Nanobody design against a Lokiarchaeum DUF211 protein

The site on this DUF211 domain-containing protein from Lokiarchaeum sp. posed a mixed chemical problem. A helix lay beside a strand, and between them they presented hydrophobic side chains, acidic and basic groups, and backbone available for hydrogen bonding, all for one nanobody (VHH) to accommodate. The structures and binding effects described here came from computation rather than experiment.

Target sequence: MRVKYLLDVLKPHSPSVDFVAHALMDVNGVDRVSVKLDELDQKTASLHINIAGSDISFEELTNKMEELNCAIHSIDEVSIGQDDTKTDF

Starting nanobody: QVQLVETGGGLVQTGGSLRLSCKASGRTSGILSMGWFRQAPGKERDFVAKIVWISGSTTYADSVKGRFTISRDNASNMVYLLMNNLKPEDTAVYYCAAANVIVIGDLRPSEVDYWGQGTQVTVSS

Backbone model:
């Protein structure tokens, strides 16, 4: 089952955005991560994160975010479709 | 609001080298990735290389690995593509690209926010 999450995330200064993106690729079923920096203050960054893949557990995503000291502020979009041969999401 | 200007294209013989440059100007503070695409006649724009702006992490298309090197100069908002061991199949219009996102792996055209006007590279046999 093909899924896409659009998350609004609060990140402390560490780890870096690049590290967070790589770490999210390790979640089972994830095959695409795209991160936009929305806002940066002295202590935190606000990110819009697109995560796409197949059969991705939201619980695994939240566990990974917790490991990274990141907080999911909101879920802005969830899309669910049938798996197909297209990888472009 | 962002302008990308490429320079350095031209005609070169097989096995030769060229260095492309791209200067970003305007409201560049939101740019997180920059890179290069190319388009041969009758084909779609293909990914060539990308660099993540703040970390310097690079990604290359398989067809150019080991021959092309992307680099950046953050102070001048410049991105470079050094192209070595050029082949006739490298002939294309090369476009500078900038994106307001970080992605893992190849950058897709749909993820690009700003495009340059392109510079022609022609590799003669």
């Amino acid at each position: 089952m093909r899924v896409k999450y659009l998350l609004d995330v609060l990140k402390p200064h560490s780890p870096s955005v690049d590290f967070v993106a790589h770490a999210l690729m390790d979640v089972n079923g994830v095959d695409r991560v795209s991160v936009k920096l929305d806002e940066l203050d002295q202590k935190t960054a606000s990110l819009h994160i697109n995560i796409a893949g197949s059969d991705i557990s939201f619980e695994e995503l939240t566990n990974k975010m917790e490991e990274l000291n990141c907080a999911i502020h909101s879920i802005d979009e969830v899309s669910i479709g049938q798996d197909d041969t297209k990888t472009d999401f | 609001q962002v302008q990308l200007v490429e320079t350095g294209g031209g005609l070169v013989q097989t096995g030769g080298s060229l260095r492309l440059s791209c200067k970003a100007s305007g409201r560049t503070s939101g740019i997180l990735s920059m890179g290069w695409f190319r388009q041969a006649p009758g084909k779609e724009r293909d990914f060539v290389a990308k660099i993540v702006w703040i970390s310097g992490s690079t990604t290359y298309a398989d067809s150019v690995k080991g021959r092309f090197t992307i680099s950046r100069d953050n102070a001048s908002n410049m991105v470079y593509l050094l192209m070595n061991n050029l082949k006739p199949e490298d002939t294309a219009v090369y476009y500078c690209a900038a994106a307001n996102v970080i992605v893992i792996g190849d950058l897709r055209p749909s993820e690009v926010d700003y495009w340059g006007q392109g510079t022609q590279v022609t590799v003669s046999s």

Residues are numbered sequentially along each chain, without an antibody numbering scheme. The target's helix contributed Val17, Asp18, Ala21, His22 and Met25, and its strand ran from Arg32 to Leu37. The binder's CDR3 lay along the strand, while CDR2 approached the helix. The starting nanobody was the first parent sequence, and each trial was built on and compared with the best design up to that point.

1. With aspartate in place of Leu32 in CDR1 and phenylalanine in place of Ile104 in CDR3, predicted binding was much weaker. Asp32 traded packing on the target's Lys36 for a salt bridge. Phe104 still touched the target's His22 and Met25 but lost Ala21, and the binder's Val101 came away from the strand. The ring may have been too bulky to seat properly, although either substitution could have contributed. Neither was kept.

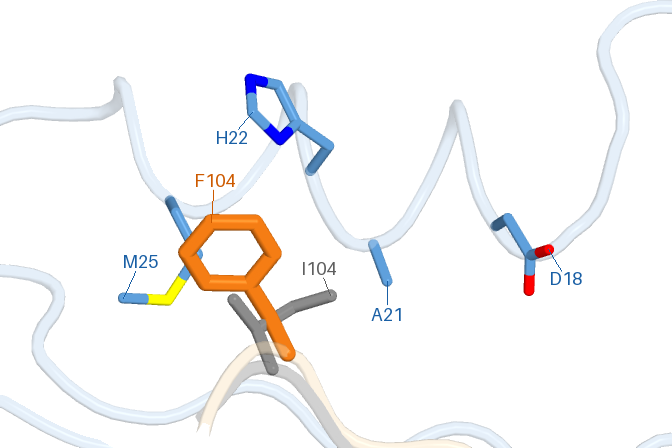
Phenylalanine in place of Ile104 near the target's Ala21, His22 and Met25, with the old side chain gray, the new one orange and target residues blue. Throughout, dashed lines are the polar contacts of just the one model drawn; the text counts only contacts that most of the models share.

2. Arginine in place of Ser55 in CDR2, together with leucine in place of Val101 in CDR3, was expected to reduce affinity. Arg55 replaced a hydrogen bond to the target's Asp18 with a salt bridge. Leu101 kept the target's Lys36 but lost Val35, which suggested that the new charge pair did not make up for a poorer fit on the strand. The parent sequence stood.

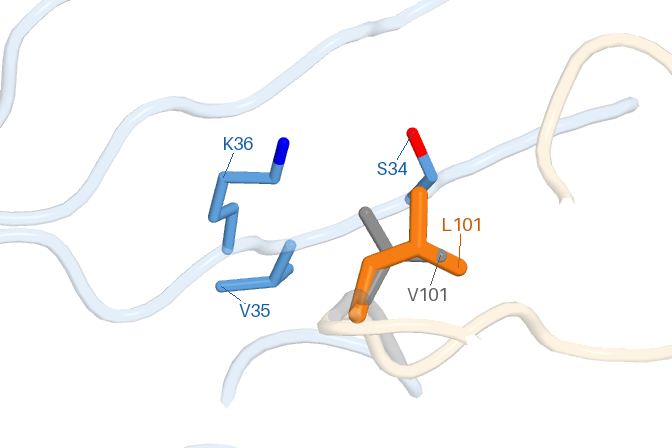
Leucine in place of Val101, with the target's Ser34, Val35 and Lys36.

3. When CDR3 carried alanine in place of Val101 and arginine in place of Ile102, the modelled interface deteriorated sharply. The shorter Ala101 no longer reached the target's Val35. Arg102 formed a salt bridge with the target's Asp18, while the binder's Ser55 lost its hold on that residue. Reduced hydrophobic packing and competition for Asp18 were both plausible causes, and the pair was dropped.

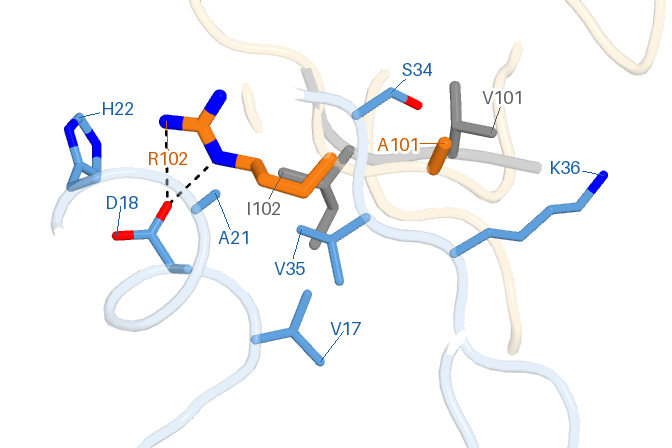
Alanine in place of Val101 and arginine in place of Ile102, with target residues including Val17, Asp18, Val35 and Lys36.

4. Proline in place of Ile104 and glutamate in place of Asp106, both in CDR3, gave stronger predicted binding. Proline has no amide hydrogen, and the backbone hydrogen bond to the target's Val33 disappeared, but the ring packed on Val33 as well as Ala21, His22 and Met25. Glu106 preserved a backbone hydrogen bond to the target's Arg32. A snug, rigid ring between helix and strand could explain the gain, though the two substitutions were not separated. This design became the parent sequence.

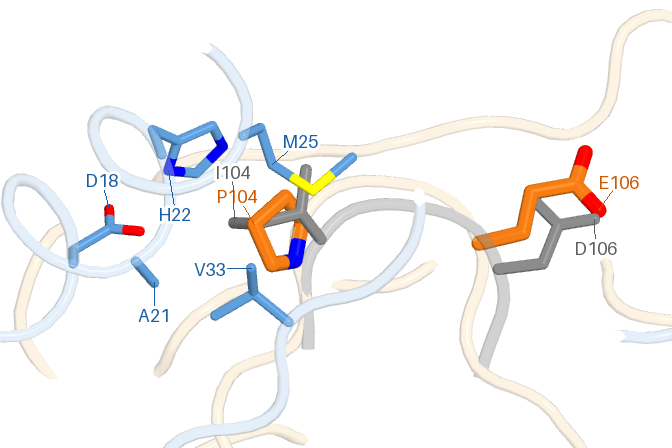
Proline in place of Ile104 and glutamate in place of Asp106, with target residues including Ala21, His22, Met25 and Val33.

5. Phenylalanine in place of Leu32 in CDR1 weakened predicted binding. In the new parent sequence, leucine lay against both Lys36 and Leu37 of the target, whereas phenylalanine touched only Leu37. The flat ring probably followed this end of the strand less well, so leucine stayed.

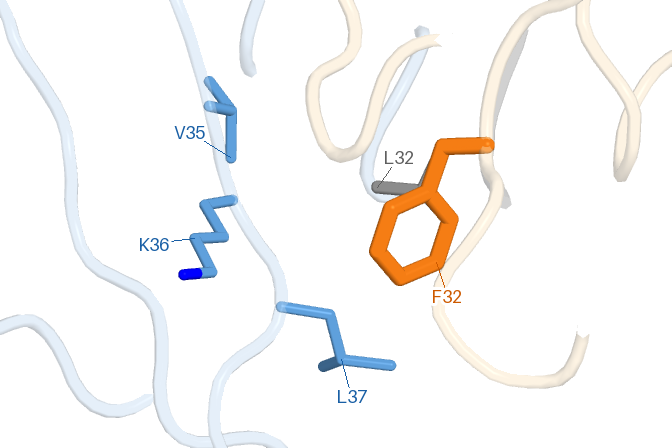
Phenylalanine in place of Leu32, beside the target's Val35, Lys36 and Leu37.

6. Isoleucine in place of Val101 with glutamate in place of Ile102 was expected to reduce affinity greatly. Ile101 retained valine's contacts with the strand. Glu102 kept the backbone hydrogen bond to the target's Val35, but gave up packing on Val17 and Asp18 and brought a negative charge close to the latter. Repulsion and lost hydrophobic contact made glutamate the likelier cause. Both substitutions were discarded.

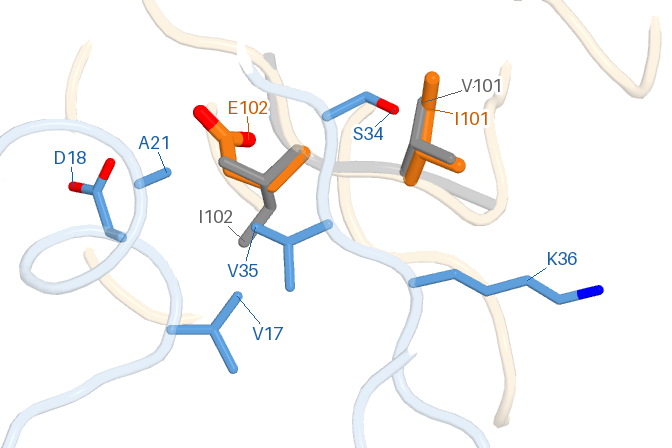
Isoleucine in place of Val101 and glutamate in place of Ile102, with target residues including Val17, Asp18, Val35 and Lys36.

7. With isoleucine in place of Val52 in CDR2 and tyrosine in place of Val103 in CDR3, predicted binding was far weaker. The valines had rested on the target's Asp18 and Ser34, respectively. The variant could not be placed reliably on the target, so there were no new contacts to explain the loss, and the parent sequence was retained.

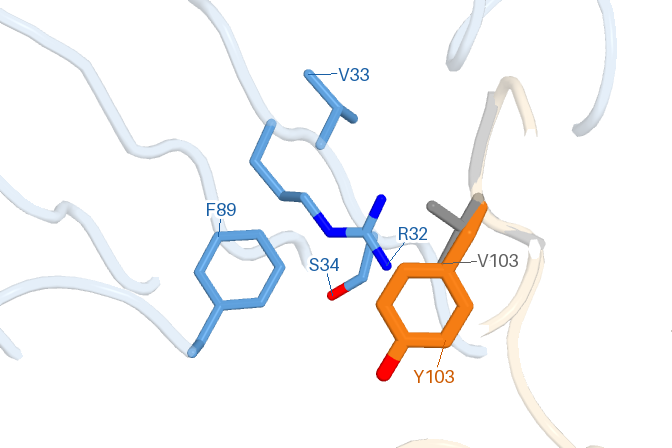
Tyrosine in place of Val103, with the target's Arg32, Val33, Ser34 and Phe89.

8. Leucine in place of Ser57 in CDR2 left predicted binding about the same. Serine had only grazed the target's Asp18, and leucine merely brushed Asp18 and His22, while the binder's Ser55 lost some packing. The position seemed too peripheral for added hydrophobic bulk to matter, and serine remained.

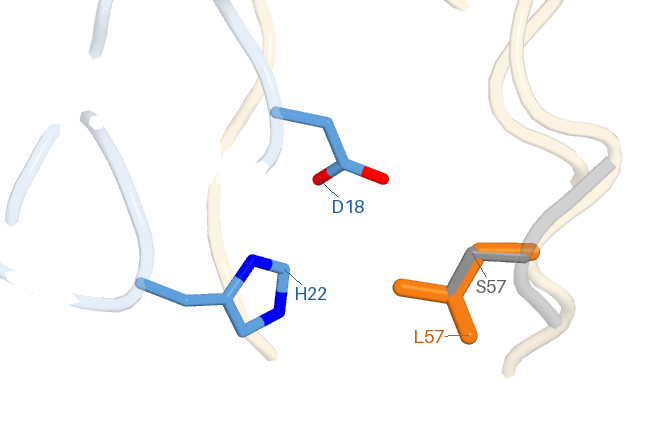
Leucine in place of Ser57, near the target's Asp18 and His22.

9. Tyrosine in place of Pro104 made the modelled interface deteriorate markedly. The backbone hydrogen bond to the target's Val33 returned, but packing on Ala21 and Val33 was lost, and the binder's Val101 lifted off Val35 and Lys36. This single substitution echoed the pattern seen with phenylalanine in trial 1, suggesting that an aromatic ring here pushed the loop out of position. Proline was kept.

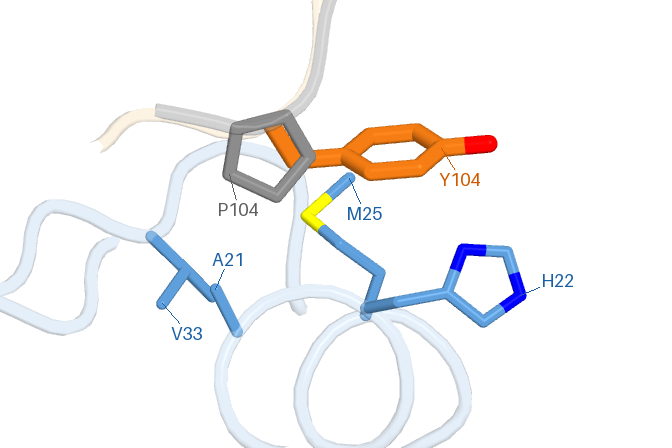
Tyrosine in place of Pro104, with the target's Ala21, His22, Met25 and Val33.

10. Valine in place of Pro104 and serine in place of Leu107 in CDR3 were together expected to reduce affinity. Val104 covered the same helix residues as proline, but met the target's Val33 through a backbone hydrogen bond instead of packing. Position 107 scarcely reached the target's Arg32 before or after. Proline's shape may have been worth more than that hydrogen bond, though an effect of serine on the loop could not be excluded. The parent sequence was unchanged.

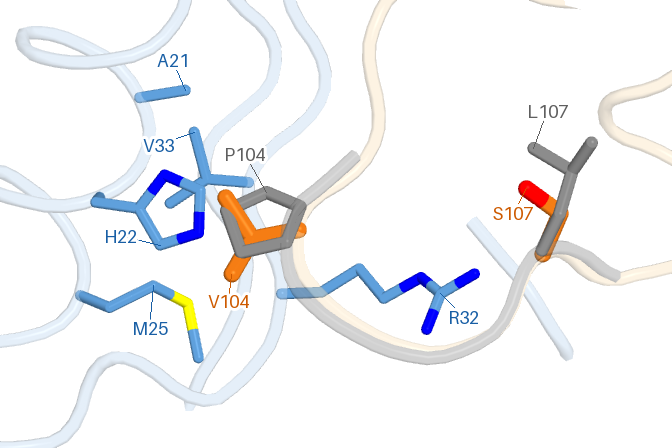
Valine in place of Pro104 and serine in place of Leu107, with the target's Ala21, His22, Met25, Arg32 and Val33.

11. With serine in place of Glu111 in CDR3, predicted binding became much weaker. Glutamate had formed a salt bridge with the target's Arg32, whereas the short, neutral serine made only glancing contact with Arg32 and Phe89. As nothing else was substituted, the result pointed to this charge pair as an anchor, and glutamate was retained.

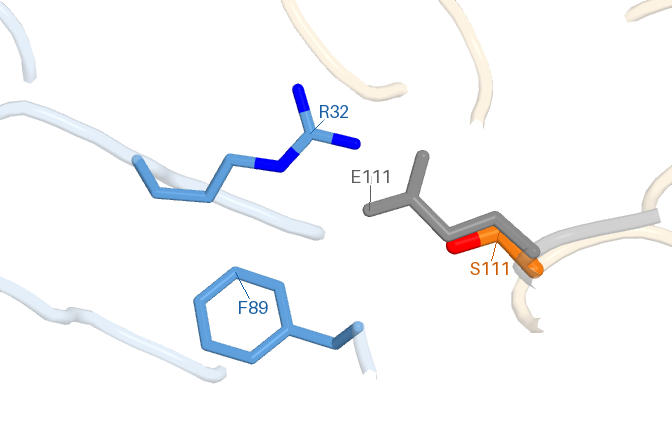
Serine in place of Glu111, near the target's Arg32 and Phe89.

12. Tryptophan in place of Ile102 and aspartate in place of Arg108, both in CDR3, weakened predicted binding severely. Isoleucine had packed on the target's Val17 and Asp18, and arginine on its Arg32. No dependable binding arrangement emerged for the variant. Crowding by tryptophan was conceivable, but there were no contacts to confirm it. Neither substitution went forward.

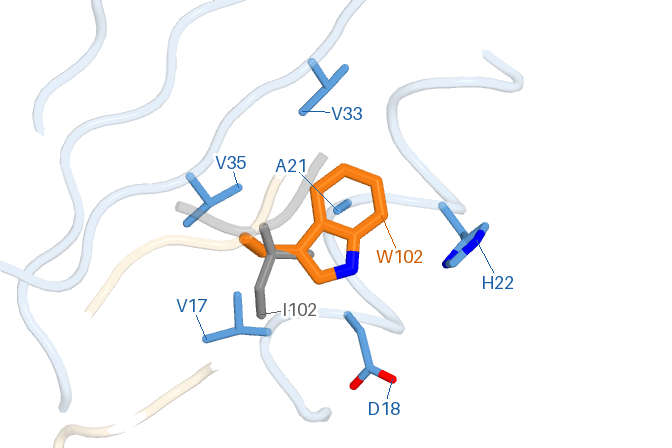
Tryptophan in place of Ile102, with target residues including Val17, Asp18, Ala21 and Val35.

13. Leucine in place of Ile102 had little effect on expected affinity. It reproduced both the packing on the target's Val17 and Asp18 and the backbone hydrogen bond to Val35. Aliphatic character and size apparently mattered more here than the position of the branch. With no gain, isoleucine stayed.

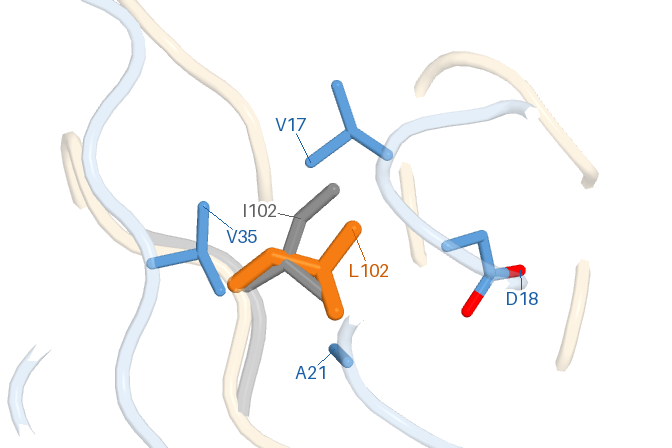
Leucine in place of Ile102, with the target's Val17, Asp18, Ala21 and Val35.

14. Given arginine in place of Pro104 and alanine in place of Glu106, the modelled interface deteriorated. The binder shifted on the target, with Arg104 leaving Ala21, His22 and Val33 to form hydrogen bonds with the backbone of Met25, Val30 and Asp31. Ala106 lost the hydrogen bond to the target's Arg32, and the binder's Ser55 separated from Asp18. The new contacts apparently did not repay those lost, and the pair was set aside.

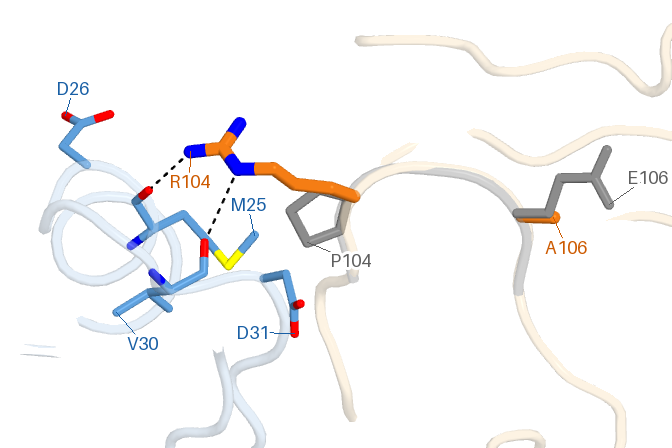
Arginine in place of Pro104 and alanine in place of Glu106, with the old binder laid onto the new pose near the target's Met25, Asp26, Val30 and Asp31.

15. Tyrosine in place of Arg108 left the modelled interface about as good as before. It removed a positive charge from beside the target's Arg32, kept the packing there and added contact with Thr87. The contacts did not explain why this brought no benefit. Arginine remained in the parent sequence.

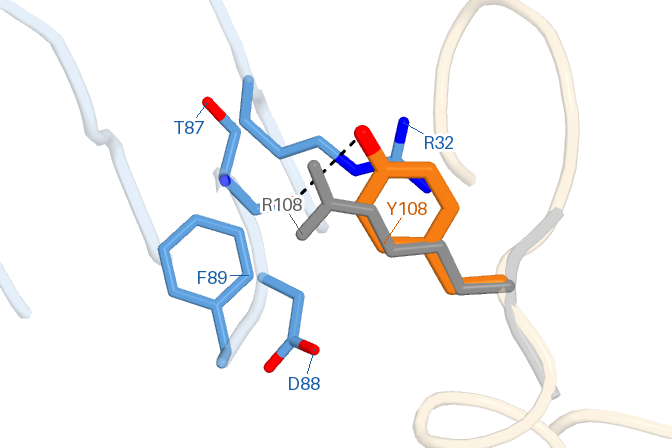
Tyrosine in place of Arg108, with the target's Arg32, Thr87, Asp88 and Phe89.

16. Tyrosine in place of Val52 in CDR2 was expected to enhance affinity. Valine had touched only the target's Asp18, whereas tyrosine also packed on His22 and formed a hydrogen bond to it. The binder's Ile102 gained contact with Ala21, while Ser55 lost its packing on Asp18 but kept the hydrogen bond. A long ring with a polar tip seemed well matched to this polar part of the helix, and the substitution was adopted.

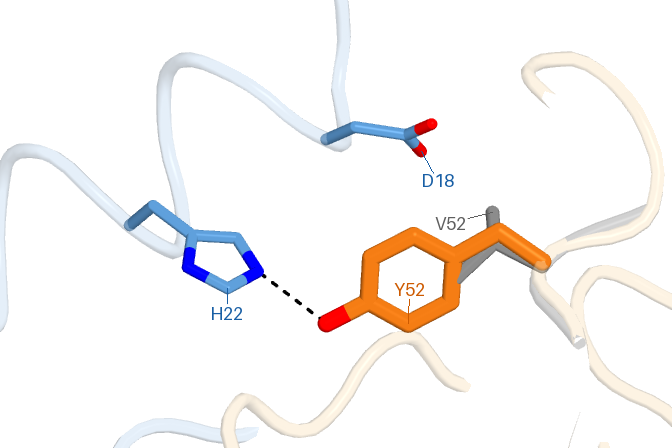
Tyrosine in place of Val52, beside the target's Asp18 and His22.

The best design overall came from trial 16 and differed from the start by Tyr52, Pro104 and Glu106. Its interface was modelled with confidence, and its predicted binding was much stronger than that of the starting nanobody.

Final nanobody: QVQLVETGGGLVQTGGSLRLSCKASGRTSGILSMGWFRQAPGKERDFVAKIYWISGSTTYADSVKGRFTISRDNASNMVYLLMNNLKPEDTAVYYCAAANVIVPGELRPSEVDYWGQGTQVTVSS

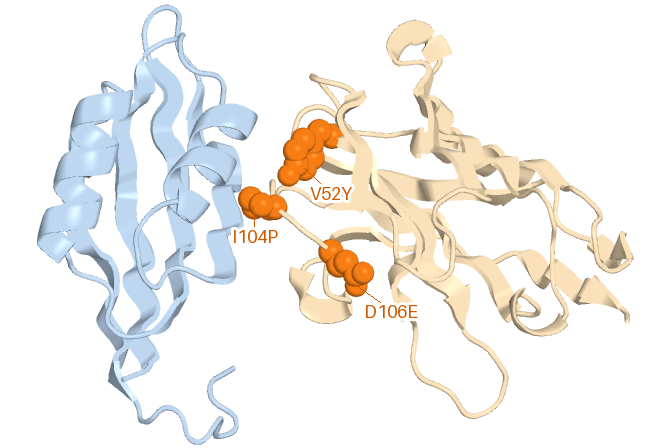
The final complex, with the target pale blue, the binder pale orange and side chains that differ from the start as orange spheres.

The predictions favored a compact, hydrophobic run of CDR3 at binder positions 101 to 104. This meant valine at 101 against the target's Val35 and Lys36, isoleucine or leucine at 102 against Val17, valine at 103 on Ser34, and proline at 104 among Ala21, His22, Met25 and Val33. Around that core they favored glutamate at 111 paired with the target's Arg32, tyrosine at 52 reaching His22, and leucine over phenylalanine at 32. The best design also held the target's Asp18 with Ser55 and its Arg32 through the backbone of Glu106, while positions 57 and 108 tolerated the single substitutions tried.

The clearest things to avoid were an aromatic ring at 104 and loss of the acid at 111. Charged or very large residues at 102 also appeared only in designs with much weaker predicted binding, though always alongside a second substitution. No variant that gained a salt bridge while giving up core packing was predicted to bind better.